# Reshaping a nanobody's interface with a TriTu family immunity protein

Target, from Clostridium beijerinckii: MHNIFRNWIKEKRNELLKLGVIVEICDFSNEKYKESPDPAQRIYLDTDFYTASICVWESGQMDVQIINISTGEQILYDYKDNLGKDIDFNIILKPYIDKIVEYPKEYKKKF

Starting nanobody: DVQLQASGGGSVQAGGSLRLSCVASQNISSFASMGWYRQVPGSQRERVALIYDDTLLYAGSVEGRFTISRDNAKNSIYLQMNNLKPEDSAVYYCRARKGGLYWGQGTQVTVSS

The target site included a nonpolar patch at Leu17 and Ile22 near Arg13, a strand surface bearing Glu24, Tyr44, Asp46 and Thr51, and loops around Asp48 and Ile69. The nanobody covered it with its three CDR loops and part of its framework. Numbering is sequential along each chain and follows no antibody scheme.

All structures and binding changes here were predicted by computer, with nothing measured in the lab. Each round altered the best design so far, the incumbent, and was compared with it.

## CDR2 and CDR3

Round 1 tried Thr55→Gln + Gly99→Ser. Thr55, in CDR2, had no regular partner, while the backbone of Gly99, in CDR3, hydrogen-bonded to target Glu24 and Tyr44. Predicted affinity hardly changed, and the incumbent stayed. Gln55 only grazed target Leu17, and Ser99 kept just the bond to Glu24.

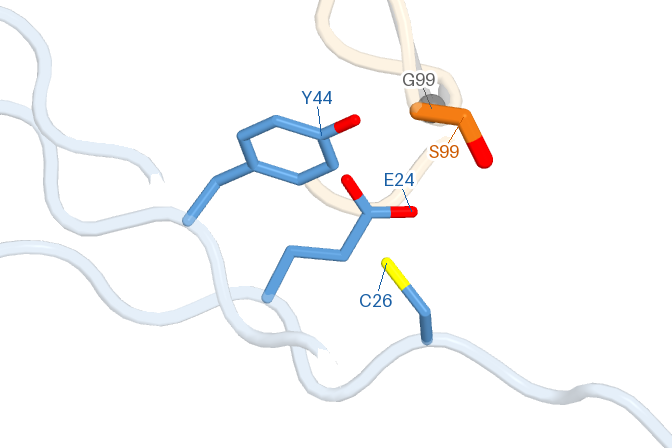
Gly99→Ser beside target Glu24, Cys26 and Tyr44, with the old residue in gray, the new in orange and the target's in blue. Throughout, dashed lines are the polar contacts of just the one model drawn; the discussion ignores those that don't recur across predictions.

Round 2 combined Asp53→Tyr + Arg97→Ile. Asp53 formed a salt bridge with target Arg13. Arg97 formed one with target Asp46, hydrogen-bonded to Thr51 and lay against Glu24 and Tyr44. The pair was predicted to weaken binding and was dropped. No reliable pose emerged, but losing either charge pair could have been costly.

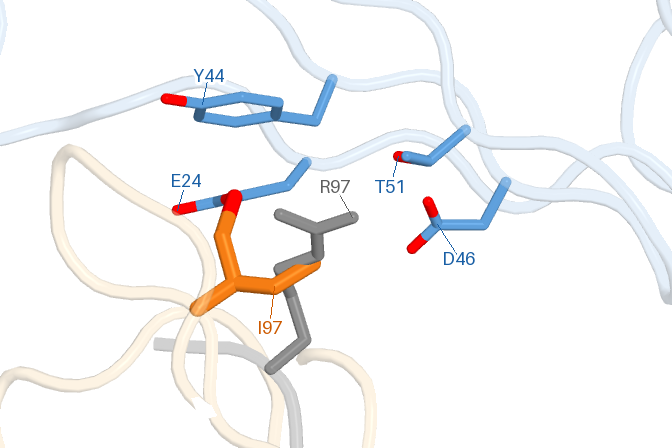
Arg97→Ile among target Glu24, Tyr44, Asp46 and Thr51.

Round 3, Arg97→Asp + Gly99→Ser, changed both CDR3 residues that engaged target Glu24 and Tyr44. Predicted affinity decreased sharply, and the pose was uncertain. Since Ser99 had been tolerated earlier, the likelier cause was Asp97, a negative charge facing two target acids.

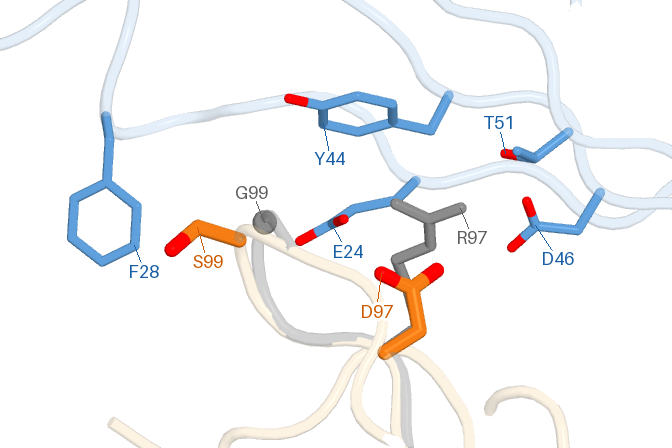
Arg97→Asp + Gly99→Ser, overlaid on the earlier pose, with target Glu24, Tyr44, Asp46 and Thr51.

In round 4, Arg97→Tyr + Leu101→Asn replaced the same arginine and a CDR3 leucine that brushed target Ile69. This was predicted to impair binding. The new contacts were unresolved, though tyrosine cannot supply a salt bridge and polar asparagine seems a poor partner for isoleucine.

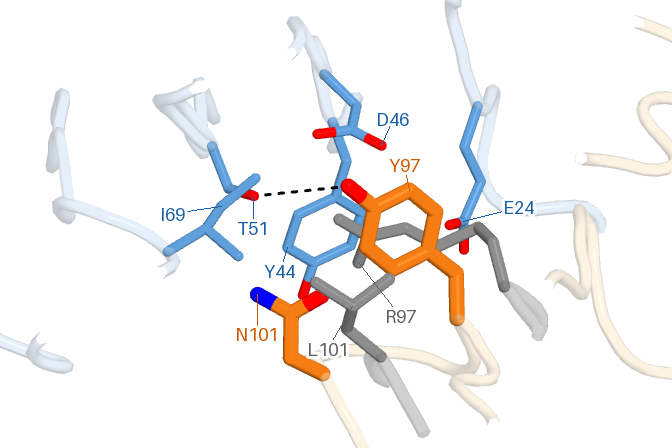
Arg97→Tyr + Leu101→Asn near target Glu24, Asp46, Thr51 and Ile69.

Round 5 made Arg95→Ile + Leu101→Ile. Arg95 supplied another CDR3 salt bridge to target Asp46, while Leu101 scarcely reached target Ile69. Predicted affinity increased, and this variant replaced the starting design as incumbent. Ile95 had no lasting contact, but Ile101 nestled against target Thr51 and Ile69. Binder Arg97 gained a salt bridge to target Glu24, although binder Gln44 lost contact with target Ser70 and Tyr107. Closer packing or less crowding of positive charges may have helped.

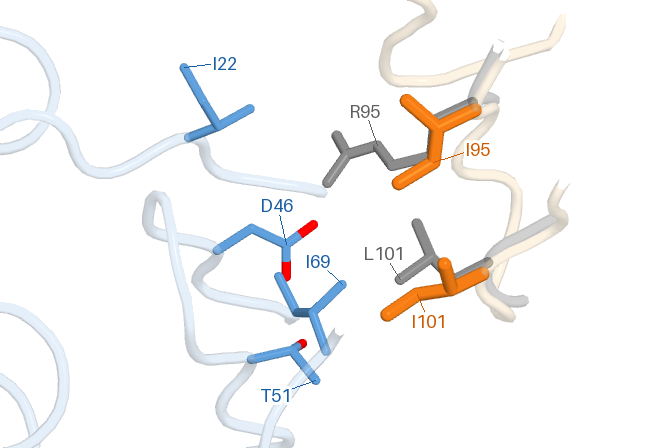
Arg95→Ile + Leu101→Ile with target Ile22, Asp46, Thr51 and Ile69.

## Around target Ile22 and Glu24

Round 6 introduced Ala32→Tyr + Thr55→Ile. Ala32, in CDR1, rested against target Glu24, and Thr55 had no steady partner. The substitutions were predicted to diminish binding greatly. With no dependable pose, one can only suspect that the ring was too bulky at position 32.

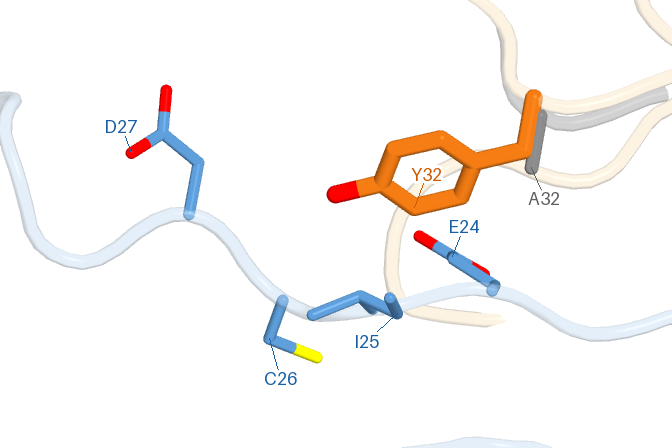
Ala32→Tyr, overlaid on the earlier pose, near target Glu24, Ile25, Cys26 and Asp27.

Round 7 paired Leu57→Asp + Gly99→Ser, changing a CDR2 leucine that touched target Ile22 and the glycine bonded to target Glu24 and Tyr44. Predicted affinity decreased steeply, and the binder could not be placed reliably. Given serine's earlier tolerance, putting a charge against the nonpolar patch was probably responsible.

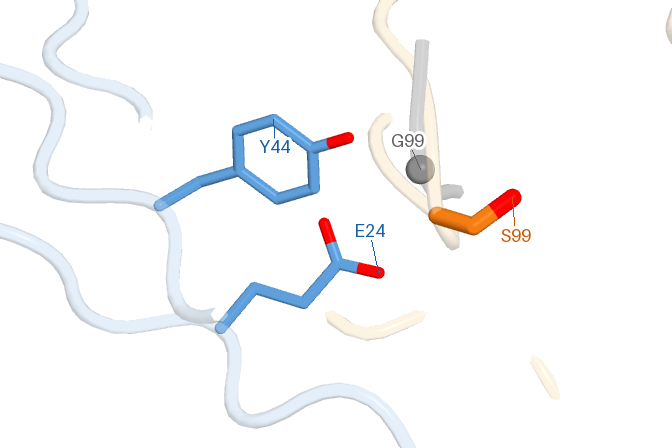
Gly99→Ser, overlaid on the earlier pose, beside target Glu24 and Tyr44.

Round 8 tested Ser33→Val + Gly99→Tyr, at a CDR1 serine without regular contacts and that same glycine. Predicted binding was about level, so neither was kept. Tyr99 retained the backbone bond to target Glu24, lay against Glu24, Cys26 and Phe28, and hydrogen-bonded to Asp27's backbone. The pose shifted, with binder Val33 skimming target Ile22 and binder Leu57 leaving it, so gains and losses may have cancelled.

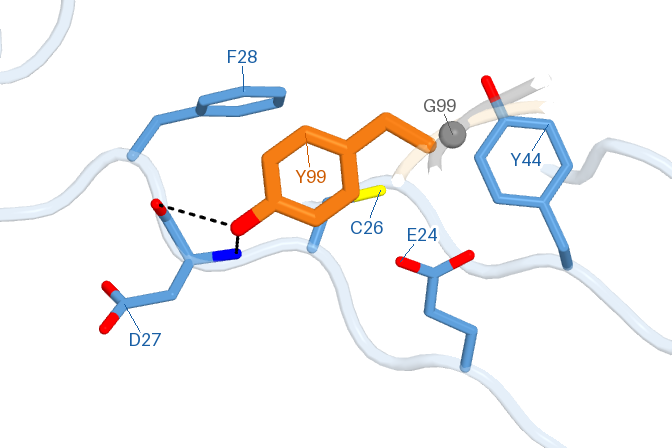
Gly99→Tyr among target Glu24, Cys26, Asp27, Phe28 and Tyr44.

## The acidic strands and their surroundings

Round 9 brought Ile95→Ser + Arg97→Val. Ile95 had no consistent partner, whereas Arg97 now paired with both target Glu24 and Asp46. Binding was predicted to weaken severely. No trustworthy pose resulted, but short, uncharged valine presumably could not replace those salt bridges.

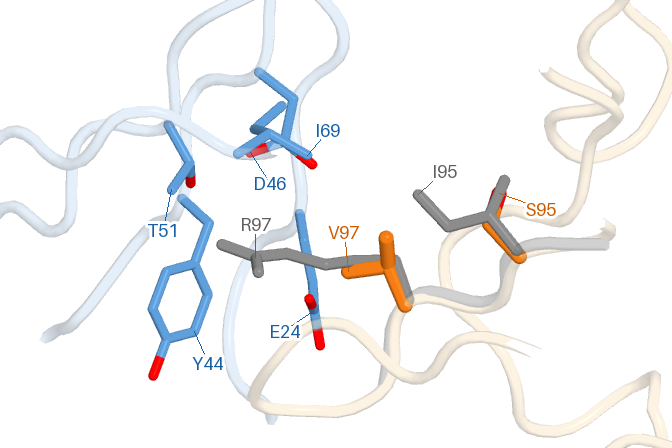
Ile95→Ser + Arg97→Val, overlaid on the earlier pose, with target Glu24, Tyr44, Asp46 and Thr51.

Round 10 made Tyr52→Arg + Arg97→Lys. Tyr52, in CDR2, lay across target Arg13, Leu17, Ile22 and Val23, hydrogen-bonding to Arg13 and Val23's backbone, while Arg97 held the two target acids and Thr51. Predicted affinity decreased. In a shifted pose, Lys97 kept both salt bridges but lacked the Thr51 bond, and Arg52 touched target Glu24 while approaching target Arg13. Repulsion between those arginines may have contributed, as may the loss of binder Arg47's salt bridge to target Asp48.

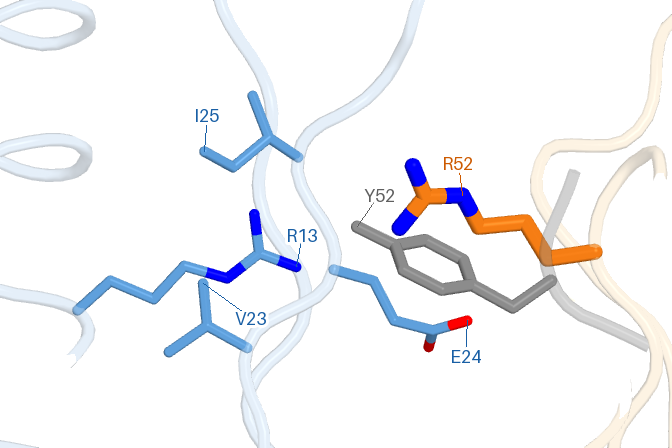
Tyr52→Arg near target Arg13, Val23 and Glu24, with the old binder overlaid on the new pose.

In round 11, Gly99→Arg + Ile101→Trp replaced the backbone-bonded glycine and the isoleucine touching target Thr51 and Ile69. The pair was predicted to impair binding heavily. Either large side chain might have crowded the interface, but the pose was too uncertain to tell.

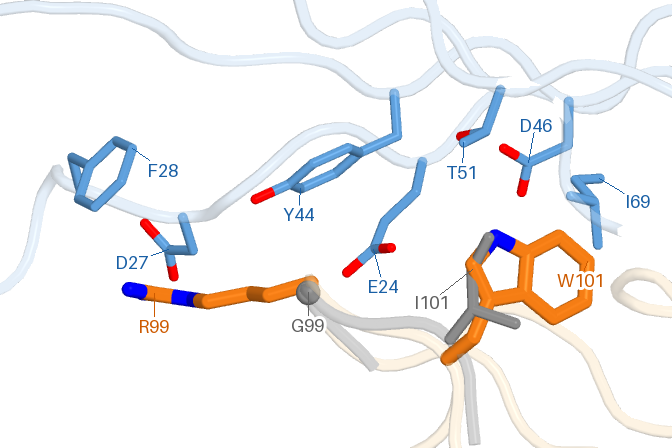
Gly99→Arg + Ile101→Trp with target Glu24, Tyr44, Thr51 and Ile69.

## CDR1 and the neighboring loops

Round 12 tried Ala32→Val + Met34→Ile in CDR1. Ala32 touched target Glu24, and Met34 had no steady target contact. This was predicted to strengthen binding, and both substitutions joined the incumbent. Val32 still touched Glu24, and Ile34 found no partner. Binder Tyr37 gained contact with target Asp48 and a hydrogen bond to target Thr47's backbone, while binder Leu50 left target Ile22. The contacts at the substituted positions did not explain the gain.

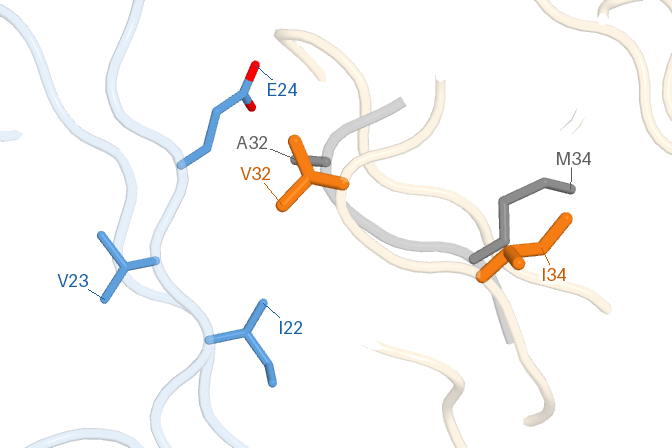
Ala32→Val + Met34→Ile near target Ile22, Val23 and Glu24.

Round 13 combined Val32→Tyr + Tyr52→Arg, changing the valine on target Glu24 and the tyrosine on the nonpolar patch. A large decrease in predicted affinity followed. The binder adopted a different pose, where Tyr32 hydrogen-bonded to target Glu24 and touched Cys26 and Tyr44, and Arg52 formed a salt bridge with Glu24. These contacts apparently could not make up for the original arrangement.

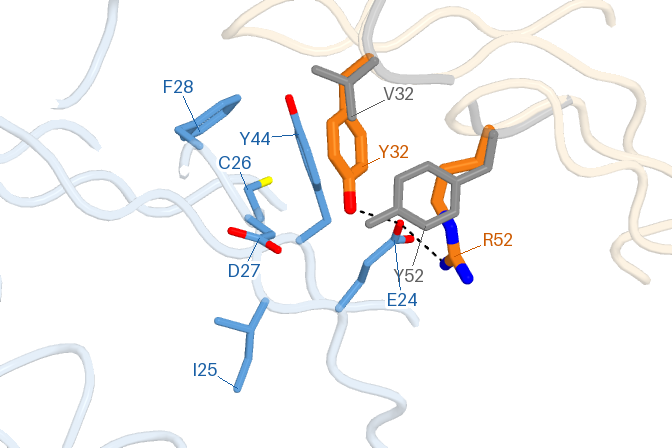
Val32→Tyr + Tyr52→Arg near target Glu24, Cys26 and Tyr44, with the old binder overlaid on the new pose.

Round 14 introduced Leu57→Asp + Arg97→Asn. Leu57 covered target Leu17 and Ile22, and Arg97 engaged target Tyr44, Asp46 and Thr51. The change was predicted to diminish binding sharply and gave no clear pose. Both nonpolar packing and charge pairing had probably suffered.

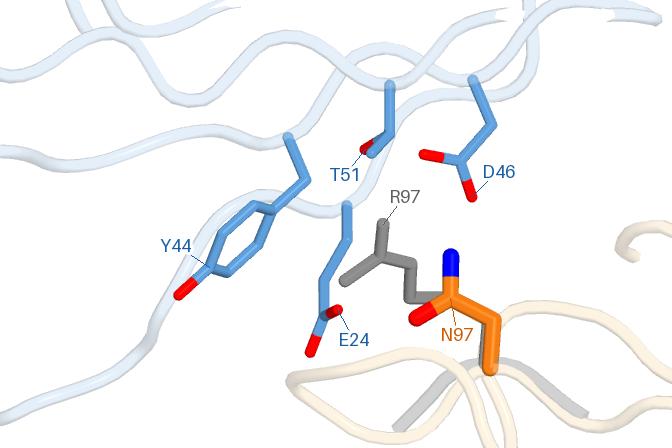
Arg97→Asn, overlaid on the earlier pose, among target Glu24, Tyr44, Asp46 and Thr51.

## Facing target Arg13 and Glu24

Round 15 tested Asp53→Glu + Lys98→Tyr. Asp53 paired with target Arg13, and Lys98, in CDR3, lightly touched target Glu24. Predicted affinity decreased markedly, leaving the contacts unresolved. The longer acid may have fitted poorly, or the lysine's charge may have mattered near the acidic strands.

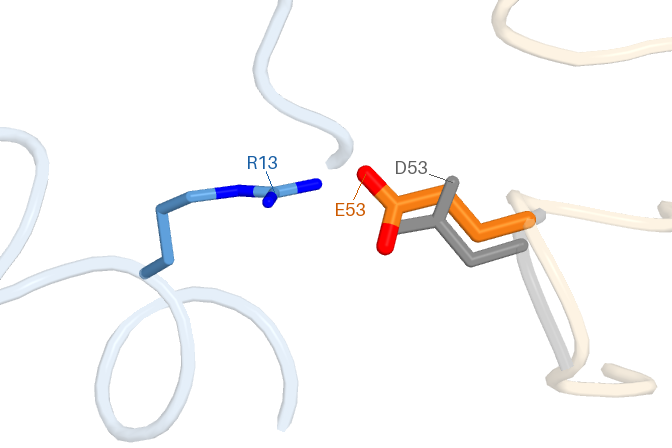
Asp53→Glu, overlaid on the earlier pose, beside target Arg13.

In round 16, Val32→Ile + Gly99→Asp altered two residues that contacted target Glu24. They were predicted to weaken binding greatly. The pose was unreliable, but repulsion between Asp99 and that glutamate is plausible, as is excess bulk at position 32.

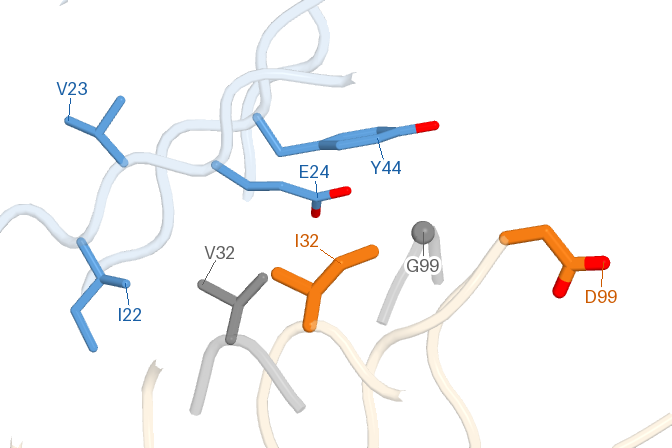
Val32→Ile + Gly99→Asp with target Ile22, Val23, Glu24 and Tyr44.

Round 17 made Asp53→Gly + Thr55→Asp. Asp53 still formed its salt bridge with target Arg13, and Thr55 by now rested on target Leu17. The pair was predicted to boost binding and was kept. Gly53 had no regular partner, and Asp55 stayed on Leu17. Binder Leu50 and Arg97 regained packing against target Ile22 and Glu24, respectively, and binder Arg47 bonded to target Asp46's backbone, although binder Ile101 left target Thr51. Glycine may have let CDR2 settle differently while Asp55 preserved its net charge, but their effects were not separated.

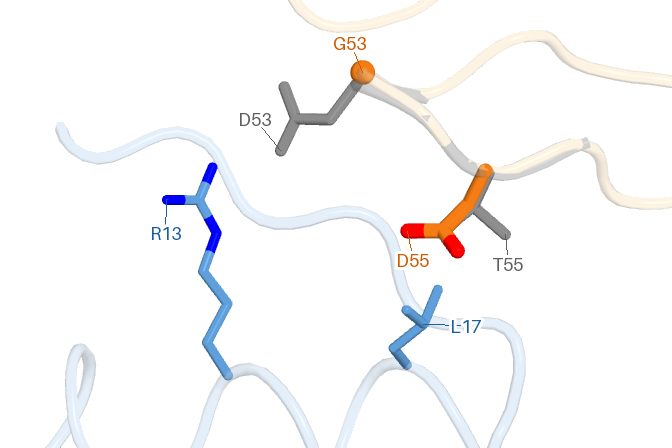
Asp53→Gly + Thr55→Asp beside target Arg13 and Leu17.

## The whole interface

The best design came from round 17 and carried Ala32→Val + Met34→Ile + Asp53→Gly + Thr55→Asp + Arg95→Ile + Leu101→Ile. Together these were predicted to improve binding greatly over the start, with moderate confidence in the modelled interface.

Final nanobody: DVQLQASGGGSVQAGGSLRLSCVASQNISSFVSIGWYRQVPGSQRERVALIYGDDLLYAGSVEGRFTISRDNAKNSIYLQMNNLKPEDSAVYYCIARKGGIYWGQGTQVTVSS

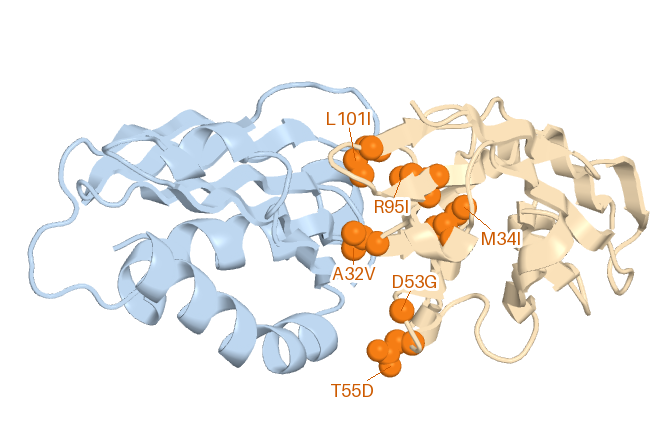
The final complex, with the target pale blue, the binder pale orange and side chains that differ from the start as orange spheres.

The predictions favor arginine at binder position 97, long and charged enough to reach target Glu24, Asp46 and Thr51. Every variant replacing it fared worse, though each carried a second substitution. They also favor binder Tyr52 and nonpolar Leu57 over target Leu17 and Ile22, with the tyrosine adding hydrogen bonds. Compact Val32 suited target Glu24 and Ile101 suited target Ile69, alongside their respective companions, binder Ile34 and Ile95. Binder Gly99 supplied backbone hydrogen bonds, and framework Tyr37, Gln44, Arg45, Arg47 and Trp103, never varied, held the target's loops.

The paired results argue against charge at binder positions 52, 57 and 99, and against large aromatic rings at 32 and 101. Some salt bridges appeared dispensable: those from binder Asp53 and Arg95 were both lost in rounds where predicted affinity increased.